Interviewer: The target is a bacterial protein acetyllysine N-acetyltransferase, with this sequence: MTDKYLKILEKIQEADSIVIGASNGLSISEGYNIFVDDLSFRENFGDFREKYNFYNIIQGCFYSYPSEEEKWTFFSRMFEYFLYDKKPSMIMKNLYKLVKDKNYFVVTSNIDDHFTLSGFSKERLFEIEGNCRYLQCSDVCHDKIYFGDEILSKMAENQDNGKIPLELIPKCPKCGGKMQVHIEIDRSFLKDQSWQSSYKGYQDFINNSHNKKLVFLELGVGAKNQMIKAPFMNLVNHEKQATYITVNKGEIYIPNEIYAKSIGIDDDIEKVLRQLVKMKQSV

The starting minibinder is: MGDDDDIMDLADFLAAILGDYRHDNPHVREDLQEFKDELIEALRQGNFPDLRHALYEILKQLRDFLGIDDDEFDRLYDAAEEAFDDLRDQ

Backbone model:
């Protein structure tokens, strides 16, 4: 245990470049498990649970709502659930402390905006599946996303019997059609100019790290998220000075081809990050 | 007959895709199998939100990491949605 943590710190300290990959396991360690019918879901979405017979947030995202009012009731509340009056978690503060002075890039499938909330640079962040603070035209009639904090908050605060008044329902400012949150839940997901720039930034970061000491720090990325895991494993296999570090509770997989270049920790991400920061401060 | 036959048809479709891909990207194949298993379970439970989620995740990985183009993505999406609608209407 201690030897693994010391080795991880050594690799991070020596790294020329760090790529952080993060998915649902990081959100779960922060207390946001979108896949379970837990107390947090029941307290925040119990009316949806009763009315629609779905039992977790991801089911709510993929539910076919009968009206725009009901759709926006769910998505505005999901926005509040992730972001209302939120401060950076200690997990995210500790991650930031570990990497803030390094040449880092973040790639995440999380849609909760918690990297930006925690001080990570937007120019060094690729949100693969979008961000719940932004809106897009459902018909993808034009290449623009809209910051949604004000309208999402207003919708969340003005729900009557689990429905938003018709006059608060967002309409596309160009075509007058329906809008949706800018997250990838169907093929209408708009890979707009900002998404493409972030993807380009990630590709450039990788290319600029060729033949350097490159660390992949994978946090809470399970088998279902090959968008992050597969590129990391392929790059570690081909880059001579690359190290793969993966932290995920209950699910660690390291292929034989990269085993000697890898460090896996099957433990709570909160505990691991806290210990790494504690040890860094003692050095 | 219909639900079980449709589940087997979709499972055979996914198995063929995964078999074709295994030579090119062995690291990705195992995780597609897990999404396939979740899709099959969602079909058996009649859980349409979970079905849509699992289906979309598989198609994203095919598009983003397995080299299918937008036209093939759309064809696969449409075929899967049609099969899904057939199951729901029964």
């Amino acid at each position: 245990m201690t030897d693994k943590y010391l080795k991880i710190l050594e690799k991070i300290q020596e790294a020329d470049s760090i790529v952080i990959g993060a998915s649902n396991g990081l959100s779960i360690s922060e207390g946001y498990n979108i896949f379970v019918d837990d107390l947090s879901f029941r307290e925040n979405f119990g009316d949806f649970r009763e009315k629609y017979n779905f039992y977790n947030i991801i089911q709510g995202c993929f539910y076919s709502y009968p009206s725009e009012e009901e759709k926006w009731t769910f998505f505005s509340r999901m926005f509040e659930y992730f972001l209302y009056d939120k401060k950076p978690s200690m997990i995210m503060k500790n991650l930031y402390k570990l990497v803030k002075d390094k040449n880092y890039f973040v790639v995440t499938s999380n849609i909760d905006d918690h990297f930006t909330l925690s001080g990570f640079s937007k120019e060094r962040l690729f949100e693969i599946e979008g961000n719940c603070r932004y809106l897009q035209c459902s018909d993808v009639c034009h290449d623009k996303i809209y910051f949604g904090d004000e309208i999402l908050s207003k919708m969340a605060e003005n729900q009557d019997n689990g429905k938003i008044p018709l006059e608060l329902i967002p309409k596309c400012p160009k075509c007058g059609g329906k809008m949706q949150v800018h997250i990838e839940i169907d093929r209408s997901f708009l890979k707009d100019q900002s998404w493409q720039s972030s993807y380009k930034g990630y590709q450039d970061f990788i290319n600029n790290s060729h033949n350097k000491k490159l660390v992949f720090l994978e946090l809470g990325v399970g088998a279902k998220n090959q968008m992050i895991k597969a590129p990391f494993m392929n790059l570690v296999n081909h880059e001579k000075q690359a190290t793969y570090i993966t932290v995920n509770k209950g699910e660690i997989y390291i292929p034989n081809e990269i085993y000697a270049k890898s460090i896996g920790i099957d433990d709570d991400i909160e505990k691991v990050l806290r210990q790494l920061v504690k040890m860094k401060q003692s050095v | 007959m219909g639900d079980d036959d449709d589940i087997m048809d979709l499972a055979d479709f996914l198995a063929a895709i995964l078999g074709d891909y295994r030579h090119d990207n062995p690291h990705v194949r195992e995780d597609l199998q897990e999404f396939k298993d979740e899709l099959i379970e969602a079909l058996r439970q009649g859980n349409f939100p979970d079905l849509r989620h699992a289906l979309y995740e598989i198609l994203k990985q095919l598009r983003d990491f397995l080299g299918i183009d937008d036209d093939e993505f759309d064809r696969l999406y449409d075929a899967a949605e049609e099969a899904f609608d057939d199951l729901r209407d029964q």

Designer: Every structure and every effect on binding here is computed rather than measured.

Interviewer: What do the binder mutations Glu30Tyr and Lys60Gln do?

Designer: They are predicted to diminish binding. Lys60, on helix 3, forms salt bridges with the target's Glu129 and Glu184, which neutral glutamine cannot make. Glu30 only grazes target Tyr253. The variant cannot be placed reliably, so lost charge pairing is just a plausible explanation.

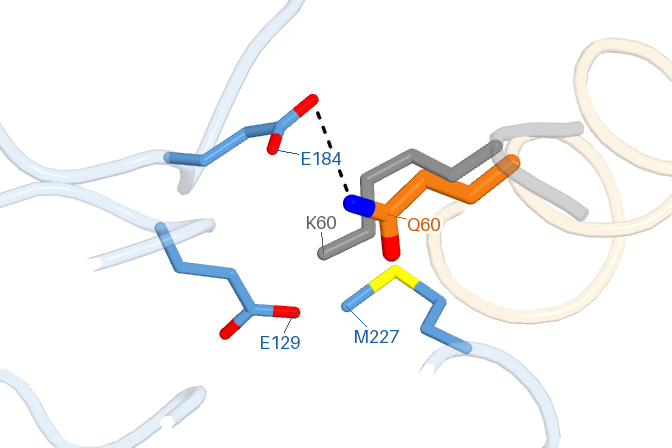
Lys60Gln, with the old side chain gray, the new one orange, and target Glu129, Glu184 and Met227 blue. Dashes in these pictures mark polar contacts in a single prediction; the text follows the consensus of the predictions, so the two can differ.

Interviewer: Back on the starting design, what about Asn25Thr with Asn47Gln?

Designer: That is a far poorer predicted binder. Both sit in loops: Asn25 has no lasting target contact, and Asn47 brushes target Gln59. The variant's position is uncertain, and these contacts don't explain the drop.

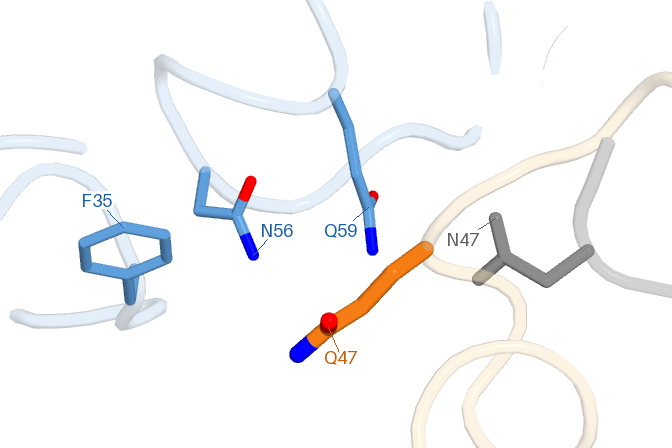
Asn47Gln, overlaid on the earlier pose, with target Phe35, Asn56 and Gln59.

Interviewer: And Arg52Tyr, Lys60Gln, Phe73Tyr and Tyr77Gln together?

Designer: They are predicted to diminish binding sharply. In the current lead, Arg52 rests against target Phe62, while on helix 4 Tyr77 lies against target Arg187 and Phe73 skims it. Disturbing that packing may compound the loss of Lys60's charge, but no dependable structure emerges to show it.

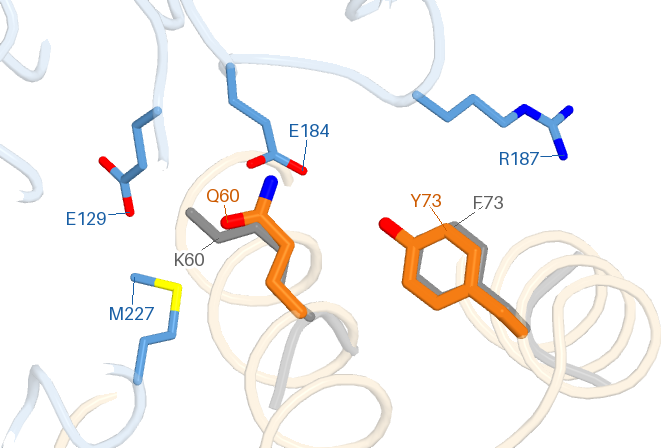
Lys60Gln and Phe73Tyr, overlaid on the earlier pose, with target Glu129, Glu184 and Arg187.

Interviewer: How does Phe35Val with Pro49Arg fare?

Designer: It is a much poorer predicted binder, with no clear placement. The binder's Phe35, on helix 2, leans on target Lys224, and Pro49, on helix 3, nestles against target Gln59, Phe62 and Tyr63. Valine offers less surface than phenylalanine, and a long, charged arginine may fit badly where compact proline meets aromatic rings.

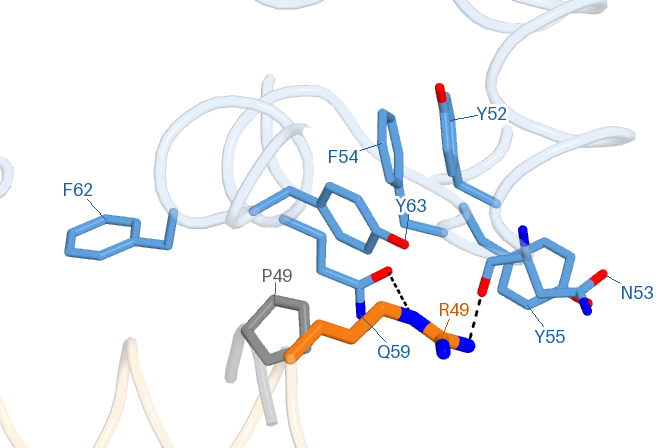
Pro49Arg with target residues including Gln59, Phe62 and Tyr63.

Interviewer: What comes of Val28Leu and Glu30Met?

Designer: The pair is predicted to diminish binding greatly. On helix 2, Val28 sits against target Gln226, while Glu30 hardly reaches target Tyr253. Leucine might crowd that spot, and methionine removes a peripheral charge, but without a trustworthy pose the cause stays open.

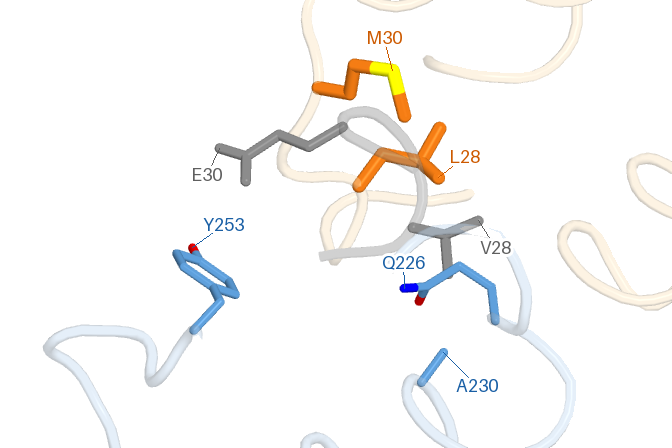
Val28Leu and Glu30Met, overlaid on the earlier pose, with target Gln226, Ala230 and Tyr253.

Interviewer: What about Asp64Ala and Asp78Thr?

Designer: They make a poorer predicted binder. Asp64, on helix 3, only grazes target Met227, whereas alanine settles against it and Gln226. On helix 4, threonine gives up Asp78's salt bridge to target Arg187. The binder also shifts, gaining contacts with target Gln59, Phe62 and Met227, while its Asp31 and Phe35 let go of target Gln226 and Lys224, respectively. The gains apparently don't cover the losses.

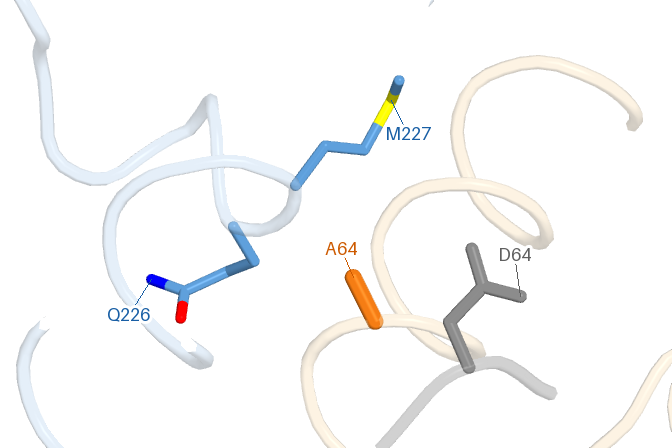
Asp64Ala, with the old binder overlaid on the new pose, beside target Gln226 and Met227.

Interviewer: And Asp31Glu with Lys60Leu?

Designer: This step is predicted to diminish binding steeply. Asp31, on helix 2, touches target Ala223 and hydrogen-bonds to Gln226. Glutamate keeps the charge but may be too long, and leucine cannot replace Lys60's salt bridges. Both are inferences, since the variant's pose is unresolved.

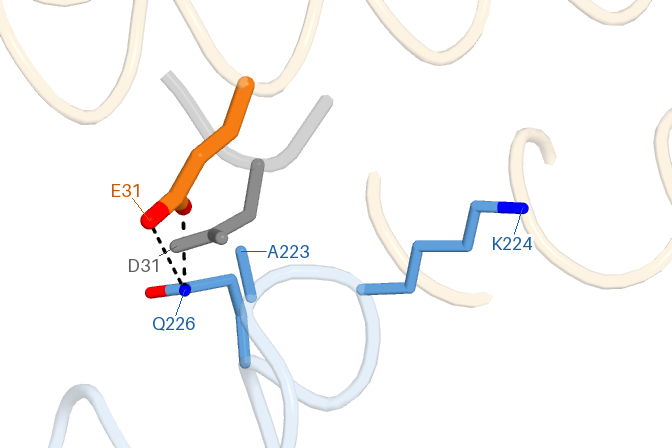
Asp31Glu with target Ala223, Lys224 and Gln226.

Interviewer: What happens with Phe35Tyr and Lys60Ile?

Designer: The result is a poorer predicted binder. Tyr35 keeps the packing against target Lys224 and adds a hydrogen bond to its backbone. Ile60, however, loses the salt bridges and makes only glancing contact with target Glu184 and Met227. That loss probably outweighs the new bond.

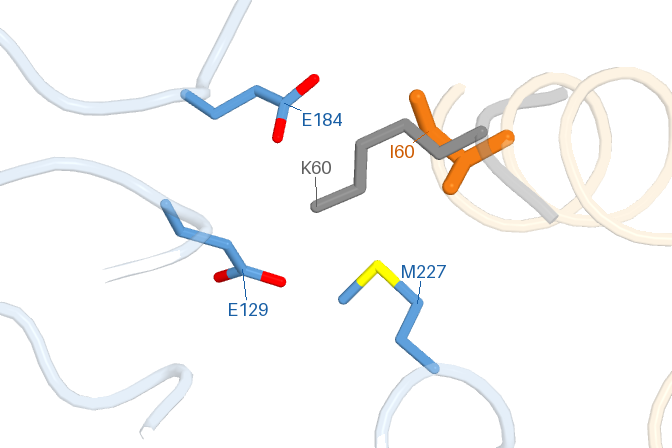
Lys60Ile with target Glu129, Glu184 and Met227.

Interviewer: How about Ile58Ala and Lys60Val?

Designer: They are predicted to diminish binding severely, leaving no reliable pose. Valine again takes a positive charge away from the target's two glutamates. The binder's Ile58 has no persistent target contact, though trimming it might loosen helix 3 within the fold.

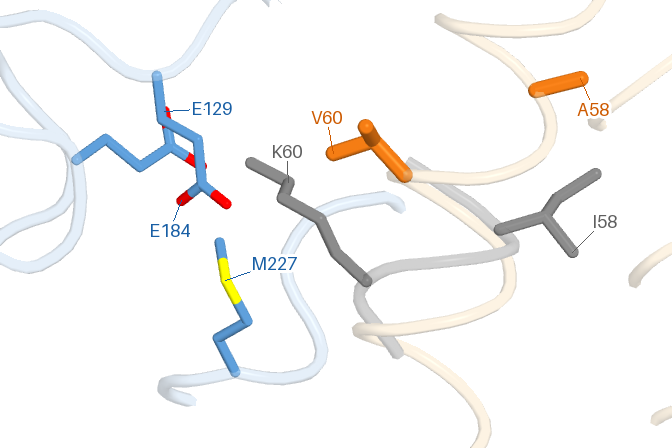
Lys60Val and Ile58Ala, overlaid on the earlier pose, with target Glu129, Glu184 and Met227.

Interviewer: What do Arg63Tyr and Phe65Met do?

Designer: They give a poorer predicted binder, whose placement is doubtful. On helix 3, Arg63 forms a salt bridge with target Glu184 but lies near the positive Lys191, so tyrosine would remove an attraction along with a repulsion. Phe65 covers target Gln226 and Met227, perhaps better than flexible methionine can.

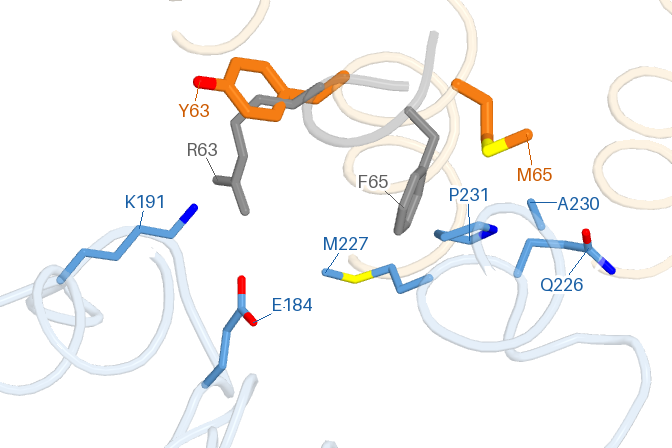
Phe65Met and Arg63Tyr with target Glu184, Lys191, Gln226 and Met227.

Interviewer: And Asp31His with Pro49Phe?

Designer: That is a far poorer predicted binder. Bulky rings replace small residues at two contact points, Asp31 against target Ala223 and Gln226, and Pro49 against target Gln59, Phe62 and Tyr63. Crowding is plausible, though no firm structure supports it. The starting design remains the current lead.

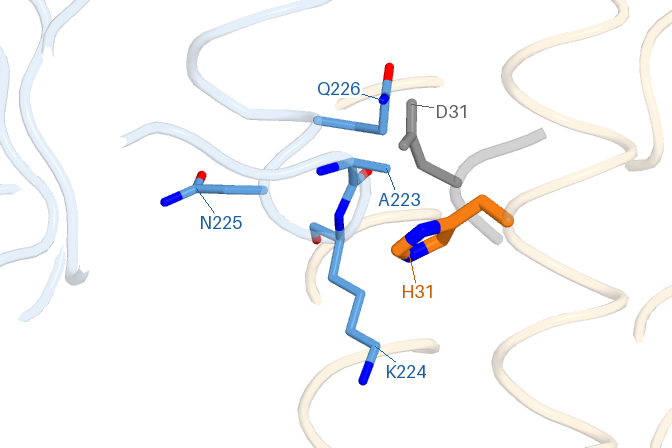
Asp31His with target Ala223, Lys224, Asn225 and Gln226.

Interviewer: What about Asn25Glu and Gln61Asn?

Designer: They are predicted to boost binding, and both enter the current lead. Loop position 25 has no stable target contact before or after. On helix 3, the shorter Asn61 loses Gln61's hydrogen bond to the backbone of target Lys224. Elsewhere, binder Arg88 gains one to target Ser64. That may help, but contacts at the mutated positions don't explain the gain.

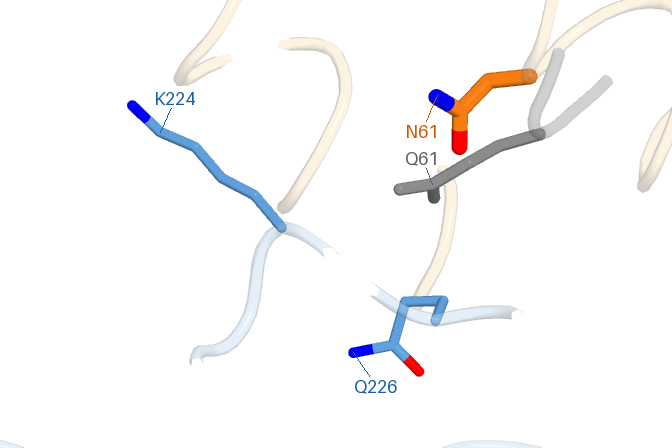
Gln61Asn with target Lys224 and Gln226.

Interviewer: On that design, how do Asp31Glu, Glu34Arg, Glu38Gly and Pro49Leu fare?

Designer: They are predicted to diminish binding heavily, so none is kept. On helix 2, Glu31 loses aspartate's contact with target Gln226, Arg34 is as marginal a contact as Glu34, and Gly38 forfeits a salt bridge to target Lys224. Glycine may also weaken the helix. Leu49 still meets target Gln59 and Tyr63 but leaves Phe62. The binder shifts, and its Phe65 comes away from target Gln226 and Met227.

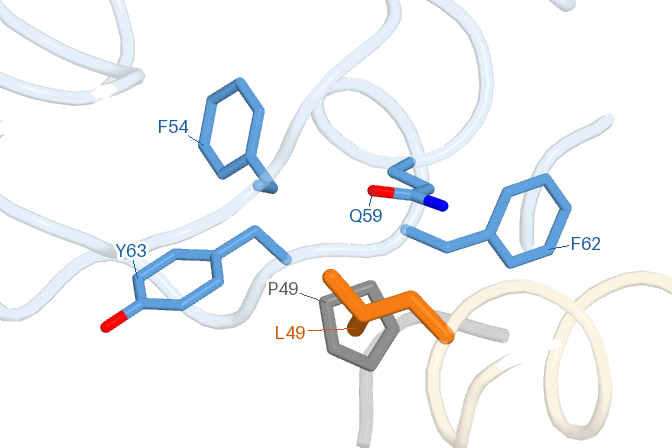
Pro49Leu with target Phe54, Gln59, Phe62 and Tyr63.

Interviewer: And Glu34Leu, His53Tyr, Tyr56Met and Asp70Arg?

Designer: This is a better predicted binder and becomes the current lead. On helix 3, Tyr53 keeps histidine's contacts with target Ile58 and Phe62, and its larger ring also reaches the target's Phe35. Met56 gives up tyrosine's hydrogen bonds to target Glu184 and the Asp186 backbone, but still lies along Glu184, Ile185 and Asp186 and adds Phe62. Both seem to suit this hydrophobic patch.

On helix 4, Arg70 hydrogen-bonds to the backbone of target Arg187, where Asp70 had no regular contact, and binder Asp74, Tyr77 and Asp78 gain packing nearby. Leu34 loses a faint touch on target Lys224, Arg88 its bond to target Ser64, and Phe65 its contact with target Met227. No single mutation can take the credit.

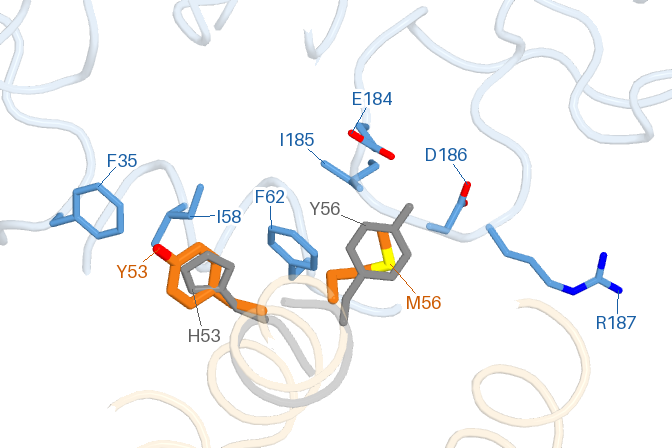
Tyr56Met and His53Tyr with target Phe35, Ile58, Phe62 and Glu184 through Arg187.

Interviewer: From there, what do His27Glu and Asp31Ala do?

Designer: They are predicted to boost binding, and both are kept. On helix 2, His27 touches target Gln226 and Tyr253 and hydrogen-bonds to the glutamine, whereas Glu27 lies against Tyr253 and bonds to it instead. Asp31 by now contacts target Ala223, Lys224 and Gln226, and Ala31 retains only Lys224. The new bond or alanine's preference for helices could be responsible.

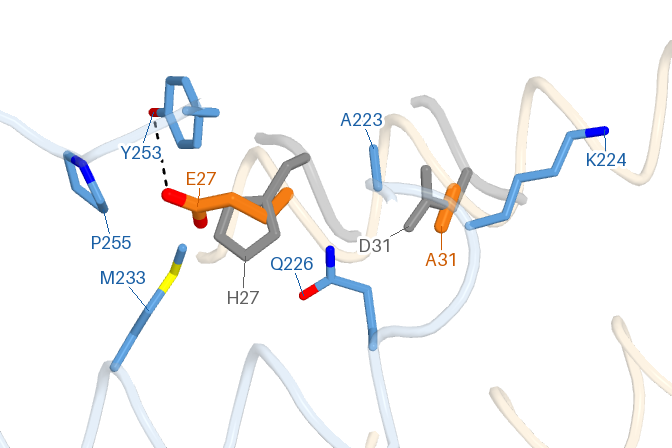
His27Glu and Asp31Ala with target Ala223, Lys224, Gln226 and Tyr253.

Interviewer: Which design comes out best?

Designer: The one carrying Asn25Glu, His27Glu, Asp31Ala, Glu34Leu, His53Tyr, Tyr56Met, Gln61Asn and Asp70Arg. It is a far better predicted binder than the start, with a confidently modelled interface. Its sequence is: MGDDDDIMDLADFLAAILGDYRHDEPEVREALQLFKDELIEALRQGNFPDLRYALMEILKNLRDFLGIDRDEFDRLYDAAEEAFDDLRDQ

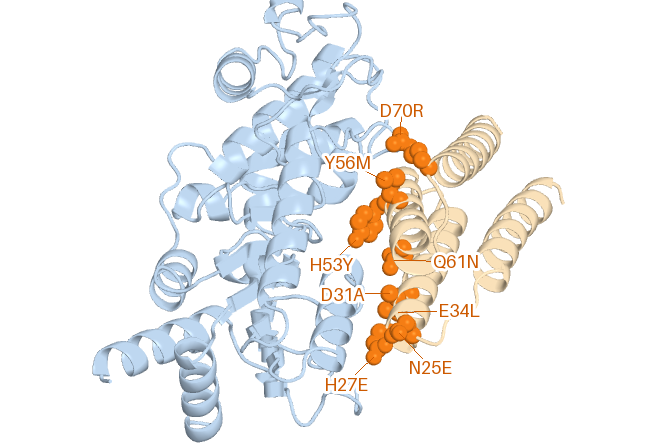
The whole final complex, with the target pale blue, the binder pale orange and side chains that differ from the start as orange spheres.

Interviewer: So what does this target want from a binder?

Designer: The predictions favor hydrophobic packing flanked by matched charges. On helix 3, that means compact Pro49, aromatic Tyr53 and flexible, nonpolar Met56 around target Phe62, with positive Lys60 and Arg63 facing target Glu129 and Glu184. Helix 4 surrounds target Arg187 with acidic Asp74 and Asp78, aromatic Phe73 and Tyr77, and a hydrogen bond from Arg70. Helix 2 meets target Lys224 with small Ala31, nonpolar Leu34 and Phe35, and acidic Glu38, while Glu27 bonds to target Tyr253. Nonpolar Val28 and Phe65 cover target Gln226.

The predictions disfavor designs with a neutral residue at binder position 60, larger side chains at 31 or 49, or no acid at 38 or 78. Each of those mutations comes with others, so these are patterns rather than isolated effects.